Q: The target is a DUF4258 domain-containing protein from Bacteroidota, or possibly one domain of it. Its sequence is: MNFEFSKHAIDQIEHRFISKEMVLSVVLHPDSIVDQDETTRIYSKLVDEDSKFYLYRVFVNYLKDPLVIITAYRTSKIKRYGY

The starting binder is an antibody Fv: VH: QVQLVQSGAEVKKPGSSVKVSCKASGGTLYYPPTSWVRQAPGQGLEWMGWIDLLHGLTNYAQKFQGRVIITADESSNTAYMELNSLKSEDTAVYYCAKEASRRKSPNTIIYLHGLGIWGQGTMVTVSS VL: DIVLTQTPLSLPVSLGDQASISCRSSQSLSSSSGYSEFHWYLQKPGQSPKLLIYKVSNRASGVPDRFSGSGSGTDFTLKISRVEAEDLGVYFCSQLSLLAPITFGAGTKLELK

Predicted complex (target, then binder):
Amino acid sequence: MNFEFSKHAIDQIEHRFISKEMVLSVVLHPDSIVDQDETTRIYSKLVDEDSKFYLYRVFVNYLKDPLVIITAYRTSKIKRYGY
Amino acid sequence: QVQLVQSGAEVKKPGSSVKVSCKASGGTLYYPPTSWVRQAPGQGLEWMGWIDLLHGLTNYAQKFQGRVIITADESSNTAYMELNSLKSEDTAVYYCAKEASRRKSPNTIIYLHGLGIWGQGTMVTVSS
Amino acid sequence: DIVLTQTPLSLPVSLGDQASISCRSSQSLSSSSGYSEFHWYLQKPGQSPKLLIYKVSNRASGVPDRFSGSGSGTDFTLKISRVEAEDLGVYFCSQLSLLAPITFGAGTKLELK
Repeated sequence: MNFEFSKHAIDQIEHRFISKEMVLSVVLHPDSIVDQDETTRIYSKLVDEDSKFYLYRVFVNYLKDPLVIITAYRTSKIKRYGY
Repeated sequence: QVQLVQSGAEVKKPGSSVKVSCKASGGTLYYPPTSWVRQAPGQGLEWMGWIDLLHGLTNYAQKFQGRVIITADESSNTAYMELNSLKSEDTAVYYCAKEASRRKSPNTIIYLHGLGIWGQGTMVTVSS
Repeated sequence: DIVLTQTPLSLPVSLGDQASISCRSSQSLSSSSGYSEFHWYLQKPGQSPKLLIYKVSNRASGVPDRFSGSGSGTDFTLKISRVEAEDLGVYFCSQLSLLAPITFGAGTKLELK
């Protein structure tokens, strides 16, 4: 089973300098999964990049087959999400 | 608190197959992935593969590709590892293992990294 | 596959000694290959392995603070500040990398002199 990236997701991760490999790492080895609504799950992973922690958040439409990555971003505002 | 209970020891002849079961209780088999790890007598740990039911994925170590089949039955909450064309060097204890998880809220599951949950092991002896 | 090389393979100690176990990865675990996880396990005789240290330096539940892990890139170390009898057994390092198979080191047997 593979994930597909939406066109929007591809554009966003490219502009944010987030690799597809990082997005797959978050989805396959998350620190947490949140059921946001009836169609969307949020996969989160805390990542140490050059001695600074970022929280990666990947939004997945889980009603699609294959699963569709809707968007992804990272944030240094880790405490905002209970980290 | 998830527990993994494996099927009993088996004695097999070379060229045959073995299928080891791993039943999860107190939690779901669905996710995190269930790994299979073996240990020959006096030897180290060797990862064989995993099954990820949430994402519909299986992954096998190259050494076992073509001989190992990892499956699961969601209704019985049980994973299986089948190893075909057995040889004497396949004599080992076979473990199932998975990461632990904890429900933080009705909507949120967090994962405790590393293989924190292990079955008791299943001894498989391959001899004439 | 990523190869993990443990040294030493056998570590004889007296109770109360400091102990140090090294694990070297054939590839960097924090480089372009991605976002890898590195763990330590302890296996006592007749038992299943038990997770000891996860993600390099985090002690698993119930693991005493005399155990510490460190390292980055290709070089990782497990230290025991004061060895107790319950610490004897075989220690394995392990890695999980993106889409690559999980691999283990060959093990280090911590045993009495």

Where does it sit on the target?

A: It covers a helical stretch around Ser25 and Leu28, the loop at His29 and Pro30, and the strand from Asp31 to Asp35, and reaches Phe3 and Tyr43. Target residues carry no prefix, while H: and L: mark the binder's heavy and light chains, each numbered sequentially. Structures and outcomes alike are computed, with each edit's effect inferred from how a prediction model rates the interface.

Q: What does L:tyrosine 35 to isoleucine do?

A: This CDR-L1 tyrosine rests against Met22 and Ser25. Predicted affinity is about the same, so the starting design remains the parent sequence. Isoleucine only grazes Ser25 and Lys45. Some heavy-chain contacts with Ile33 and Val34 disappear, perhaps offset by H:Ile110 meeting Tyr83 and a salt bridge from L:Glu37 to Lys45.

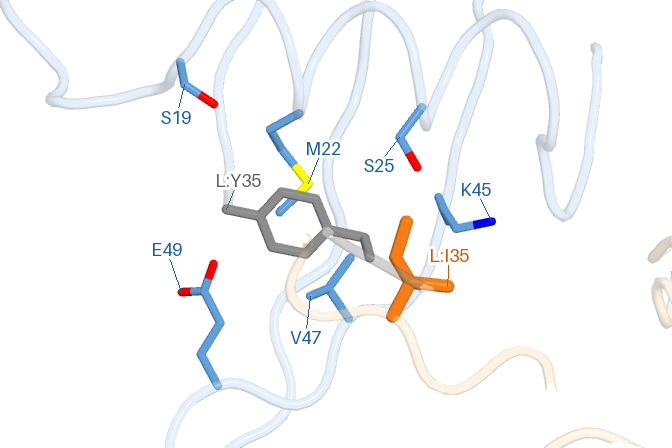
L:tyrosine 35 to isoleucine near Met22, Ser25 and Lys45, with the old side chain gray, the new one orange and target residues blue. In every panel, a dashed line is a polar contact in that particular model; the text follows the consensus of the predictions, so the two can differ.

Q: And H:histidine 55 to tyrosine?

A: The histidine, in CDR-H2, lies against Phe3 and hydrogen-bonds to Tyr43. The edit is predicted to impair binding severely and is dropped. The mutant cannot be placed reliably, so its contacts are unknown. The larger ring may not fit where histidine can both pack and bond.

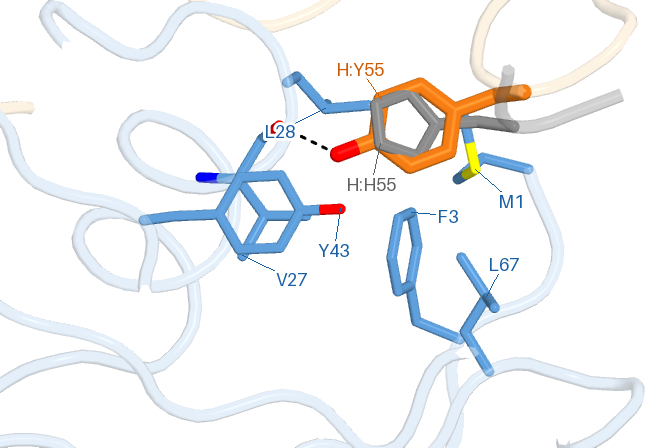
H:histidine 55 to tyrosine, with Phe3, Val27, Leu28 and Tyr43.

Q: What about L:leucine 99 to phenylalanine?

A: This CDR-L3 leucine touches Leu28. The mutant matches the parent sequence in silico and is not kept. Phenylalanine leans on Leu24 instead, apparently trading one hydrophobic contact for a comparable one.

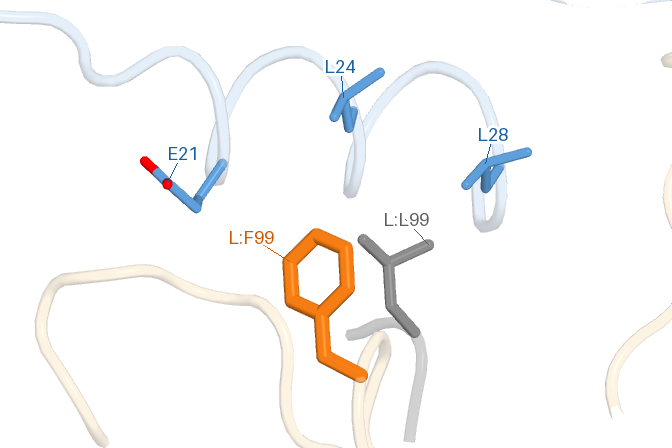
L:leucine 99 to phenylalanine, with Glu21, Leu24 and Leu28.

Q: How does H:lysine 104 to threonine fare?

A: The lysine, in CDR-H3, just brushes Tyr81 and Gly82. Predicted binding hardly moves, and lysine stays. Threonine skims only Gly82. Contacts with Tyr83 and Lys45 appear elsewhere while some with Pro30, Ile33 and Val34 vanish, changes that may cancel out.

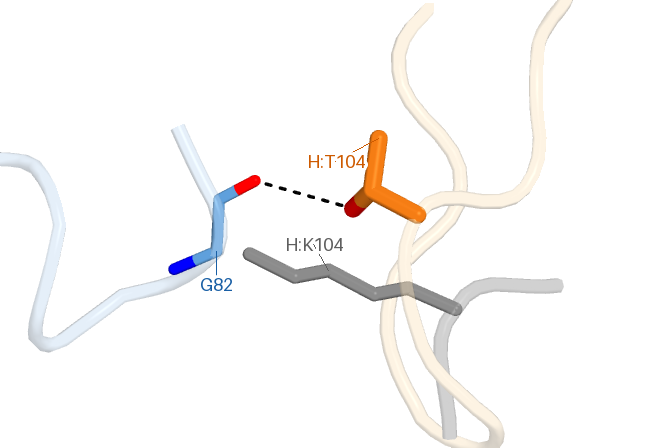
H:lysine 104 to threonine near Gly82, with the old binder laid onto the new pose.

Q: What happens with H:leucine 57 to glutamine?

A: This CDR-H2 leucine sits against Met1. Predicted affinity is lower, so the edit is discarded. No dependable model of the complex emerges, but a polar amide may be a poor substitute for hydrophobic packing at the target's N-terminus.

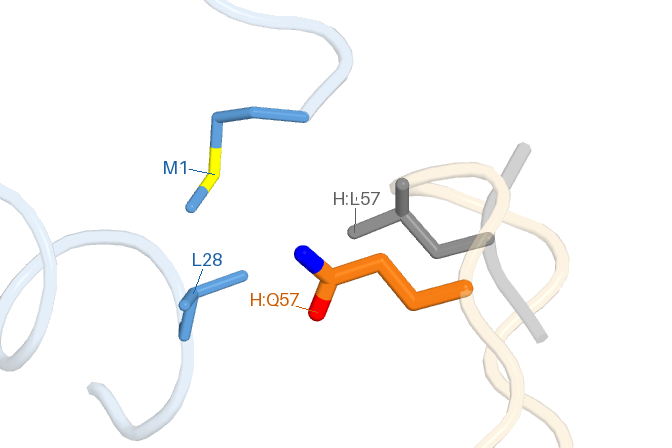
H:leucine 57 to glutamine, with Met1 and Leu28.

Q: And H:lysine 104 to glutamine?

A: Again the edit removes a lysine in glancing contact with Tyr81 and Gly82. Predicted affinity is essentially level, and the parent sequence stands. Glutamine finds no lasting contact. Together with threonine, it suggests that the positive charge here contributes little.

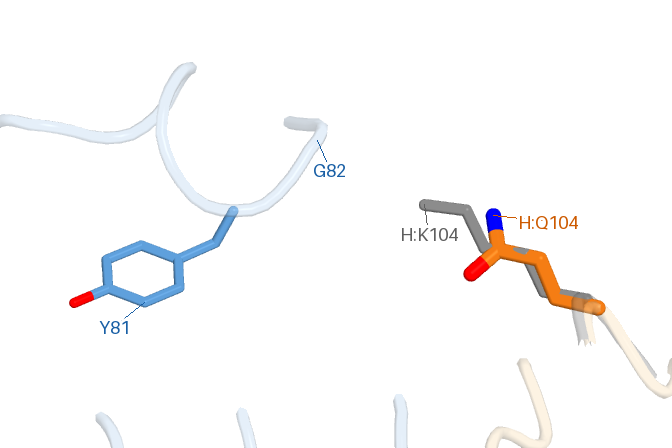
H:lysine 104 to glutamine, with Tyr81 and Gly82.

Q: What does H:leucine 115 to methionine do?

A: This CDR-H3 leucine has no consistent contact with the target. The edit is predicted to improve binding, and the mutant becomes the parent sequence. Methionine does not engage the target either, but the backbone of L:Gly34 gains a hydrogen bond to Ser25. The more flexible side chain may adjust packing within the antibody and so reposition its loops.

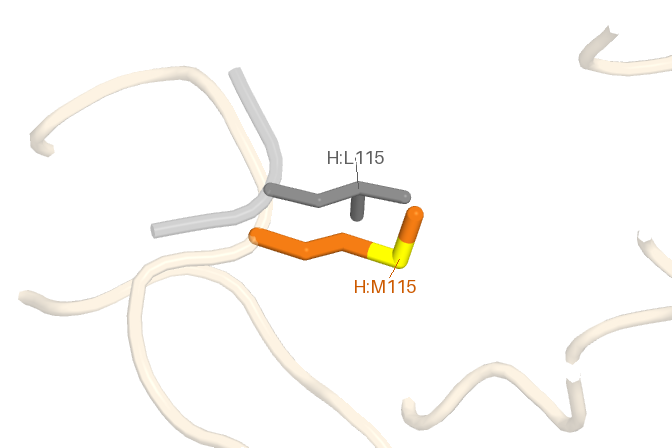
H:leucine 115 to methionine, with no target residue close enough to draw.

Q: How about L:tyrosine 35 to phenylalanine?

A: In the new parent sequence, the tyrosine lies against Glu21 and Ser25. The two designs perform alike in silico, so tyrosine stays. Phenylalanine keeps only the Ser25 contact, and L:Glu37 lets go of His29. The hydroxyl appears dispensable.

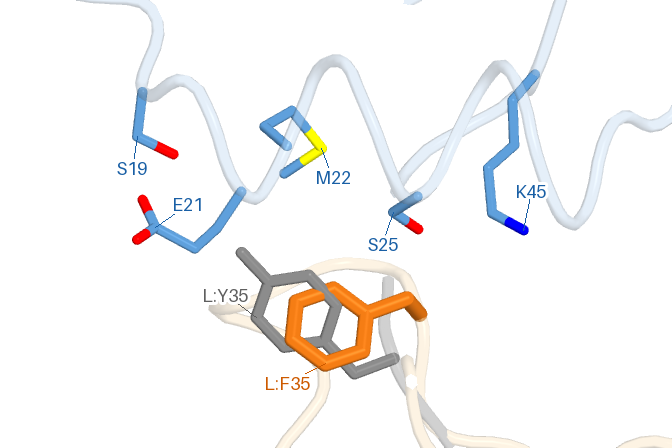
L:tyrosine 35 to phenylalanine, with Glu21, Met22 and Ser25.

Q: And L:glutamate 37 to asparagine?

A: This CDR-L1 glutamate touches His29 and hydrogen-bonds to it. The edit is predicted to diminish binding and is left behind. Asparagine makes no stable target contact, and the bond from L:Gly34 to Ser25 goes too, although L:Leu98 now meets His29. A shorter, neutral side chain may support this polar part of the interface less well.

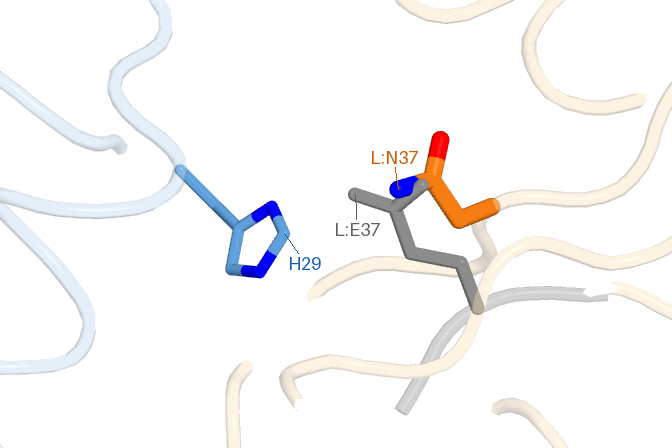
L:glutamate 37 to asparagine, with His29.

Q: What comes of L:leucine 96 to tyrosine?

A: The leucine, in CDR-L3, also presses against His29. Predicted affinity is much the same, and the parent sequence is retained. Tyrosine preserves that contact, so the position seems to have room for a ring without profiting from it.

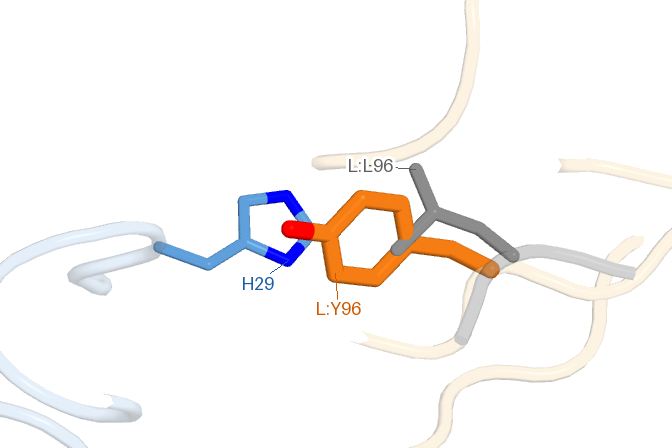
L:leucine 96 to tyrosine, with His29.

Q: What about H:tyrosine 30 to serine?

A: This CDR-H1 tyrosine has no regular partner on the target. The mutant outperforms the parent sequence in silico and replaces it. Serine has no partner either, and L:Glu37 loses its hold on His29, so the contacts do not explain the gain. That loss also suggests that the glutamate's value goes beyond its bond to His29.

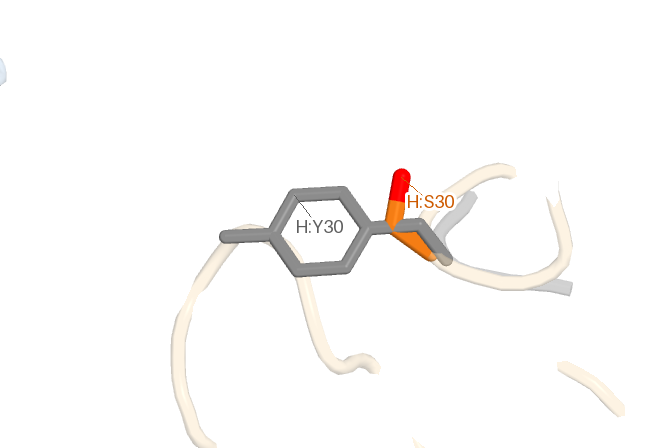
H:tyrosine 30 to serine, with no target residue near enough to show.

Q: How does H:aspartate 52 to serine fare?

A: The aspartate, in CDR-H2, only grazes Leu28. Predicted affinity is far lower, and the edit is rejected. Serine makes no persistent contact, while H:His55 exchanges its hydrogen bond to Tyr43 for one to the backbone of Val27. The aspartate may help hold the neighboring loop residues in position.

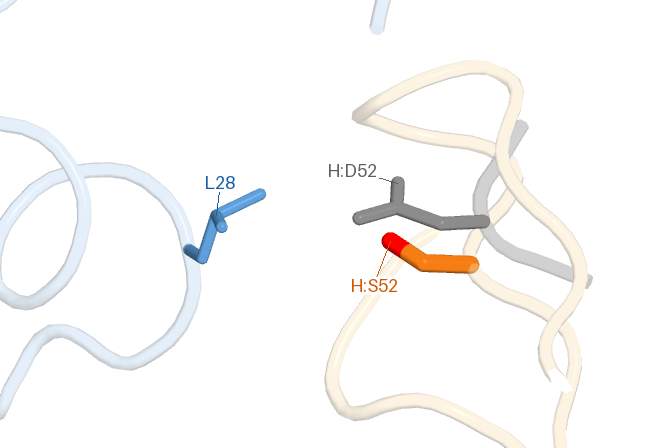
H:aspartate 52 to serine, with Leu28.

Q: And H:leucine 112 to glycine?

A: This CDR-H3 leucine makes no sustained contact with the target. The edit is predicted to boost binding and is carried forward. Glycine adds no contact itself, but its neighbor H:Tyr111 gains packing against Asp31, while L:Tyr35 slips off Ser25. Glycine's backbone freedom may let the loop settle along the target's strand.

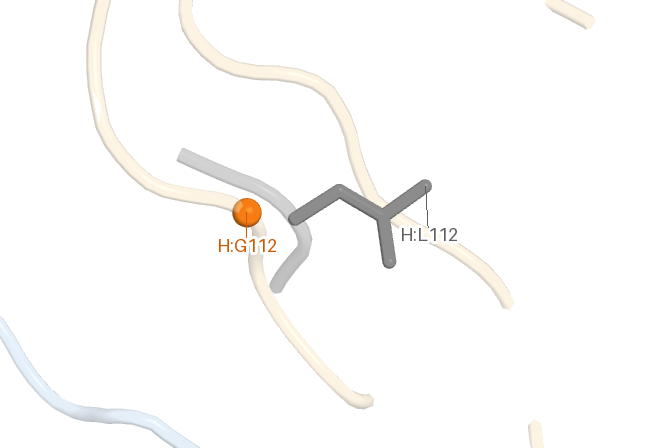
H:leucine 112 to glycine, with no target residue within drawing range.

Q: What does H:alanine 100 to proline do?

A: The alanine, near the start of CDR-H3, has no firm contact with the target. Predicted affinity is higher, so proline joins the parent sequence. It too lacks a target partner, but H:His55 now packs against Tyr43 and L:Tyr35 returns to Ser25. Proline restricts the backbone, which may steady a favorable loop shape.

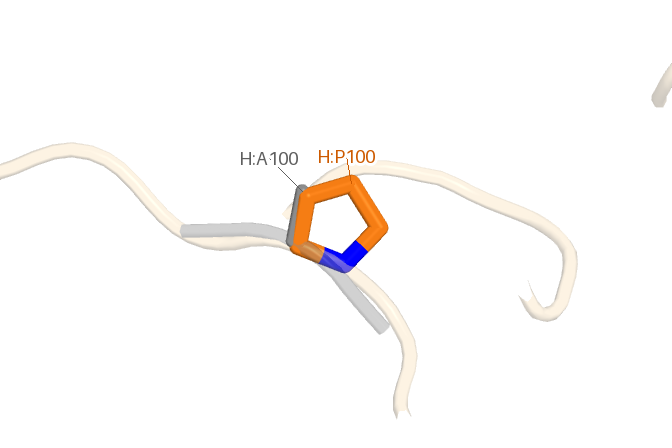
H:alanine 100 to proline, with no target residue close enough to appear.

Q: How about H:tyrosine 111 to phenylalanine?

A: This CDR-H3 tyrosine lies along Pro30, Asp31, Ser32 and Ile33, and shares a backbone hydrogen bond with Asp31. Predicted binding is practically unchanged, and the edit is not adopted. Phenylalanine keeps all those contacts, though L:Tyr35 leaves Ser25. The ring and backbone probably do the work here.

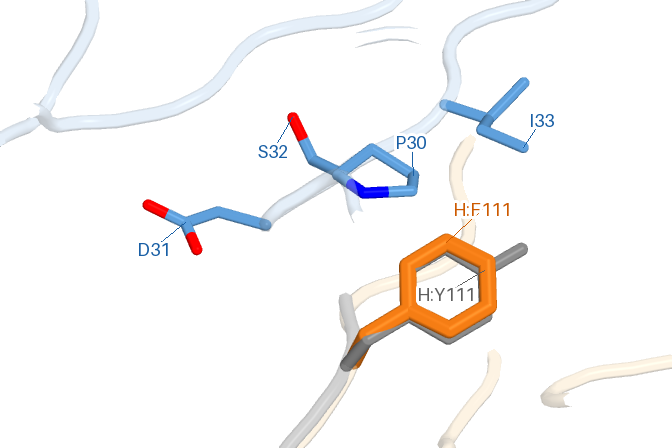
H:tyrosine 111 to phenylalanine, with Pro30, Asp31, Ser32 and Ile33.

Q: What happens with L:tyrosine 35 to arginine?

A: By now the tyrosine hydrogen-bonds to Ser19 and rests on Glu21, Met22 and Ser25. In silico the mutant is on a par with the parent sequence, which stays. Arginine replaces those contacts with a salt bridge to Glu21, plausibly an even exchange at a position that also tolerates isoleucine and phenylalanine.

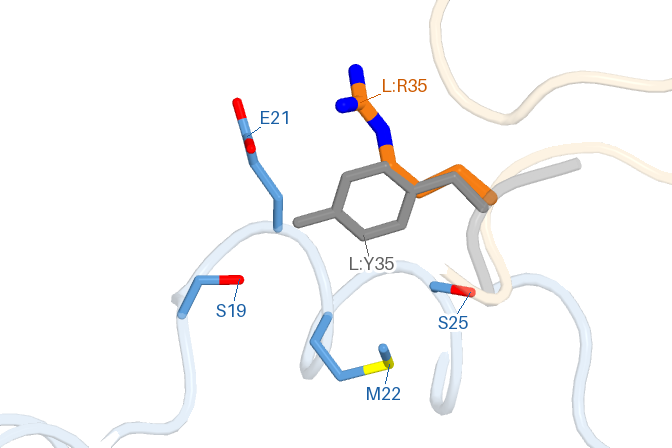
L:tyrosine 35 to arginine, with Ser19, Glu21, Met22 and Ser25.

Q: And H:aspartate 52 to leucine?

A: The aspartate still only brushes Leu28. The mutant underperforms by a wide margin in silico and is dropped. Leucine grazes Leu28 too, but H:Tyr31 loses Pro30 and its hydrogen bond to the Leu28 backbone, and H:Tyr111 loses Ser32. New light-chain contacts with Ser19, Lys45 and Val47 do not compensate. Since both a small polar and a hydrophobic replacement do badly, the carboxylate probably helps organize the heavy-chain loops.

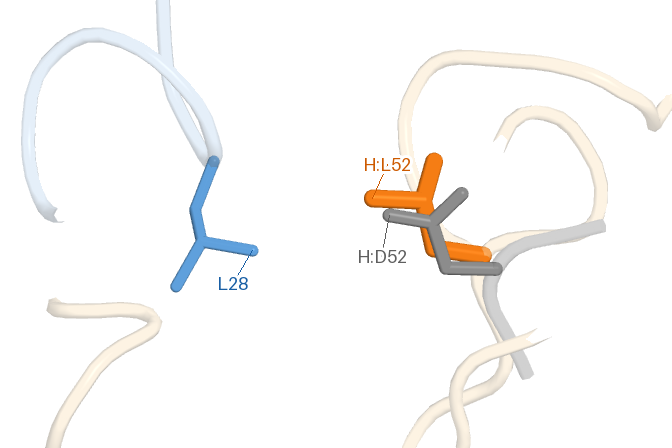
H:aspartate 52 to leucine, with Leu28.

Q: Which design comes out best?

A: It combines H:leucine 115 to methionine, H:tyrosine 30 to serine, H:leucine 112 to glycine and H:alanine 100 to proline. Its predicted affinity is far higher than the starting design's, and its interface is modelled with confidence. Its sequence is: VH: QVQLVQSGAEVKKPGSSVKVSCKASGGTLSYPPTSWVRQAPGQGLEWMGWIDLLHGLTNYAQKFQGRVIITADESSNTAYMELNSLKSEDTAVYYCAKEPSRRKSPNTIIYGHGMGIWGQGTMVTVSS VL: DIVLTQTPLSLPVSLGDQASISCRSSQSLSSSSGYSEFHWYLQKPGQSPKLLIYKVSNRASGVPDRFSGSGSGTDFTLKISRVEAEDLGVYFCSQLSLLAPITFGAGTKLELK

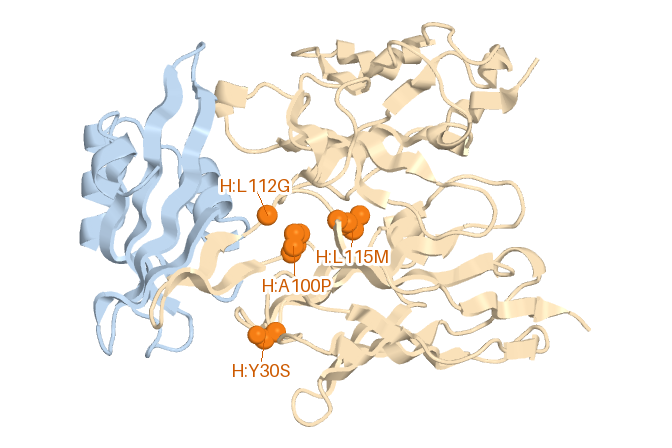
The whole final complex, with the target pale blue, the binder pale orange and side chains that differ from the start as orange spheres.

Q: So what does this target want from a binder?

A: The predictions favor a CDR-H3 that runs along the target's strand, with H:Asn107, H:Ile109 and H:Tyr111 pairing backbone to backbone with Asp35, Ile33 and Asp31. Either tyrosine or phenylalanine serves at H:111. H:Tyr31 bonds to the Leu28 backbone, and H:His113 to Asp31. Around His29 sit the acidic H:Glu99 and L:Glu37 and the hydrophobic L:Leu96 and L:Leu98.

They also favor keeping aspartate at H:52, histidine at H:55 beside Phe3 and Tyr43, leucine at H:57 and glutamate at L:37. The substitutions to avoid are serine or leucine at H:52 and tyrosine at H:55, followed by glutamine at H:57 and asparagine at L:37. L:35, L:96, L:99 and H:104 accept the replacements tried without benefit. Every predicted gain comes from a residue with no consistent target contact, namely H:Ser30, H:Pro100, H:Gly112 and H:Met115, which suggests preserving the main contacts and refining the loops that present them.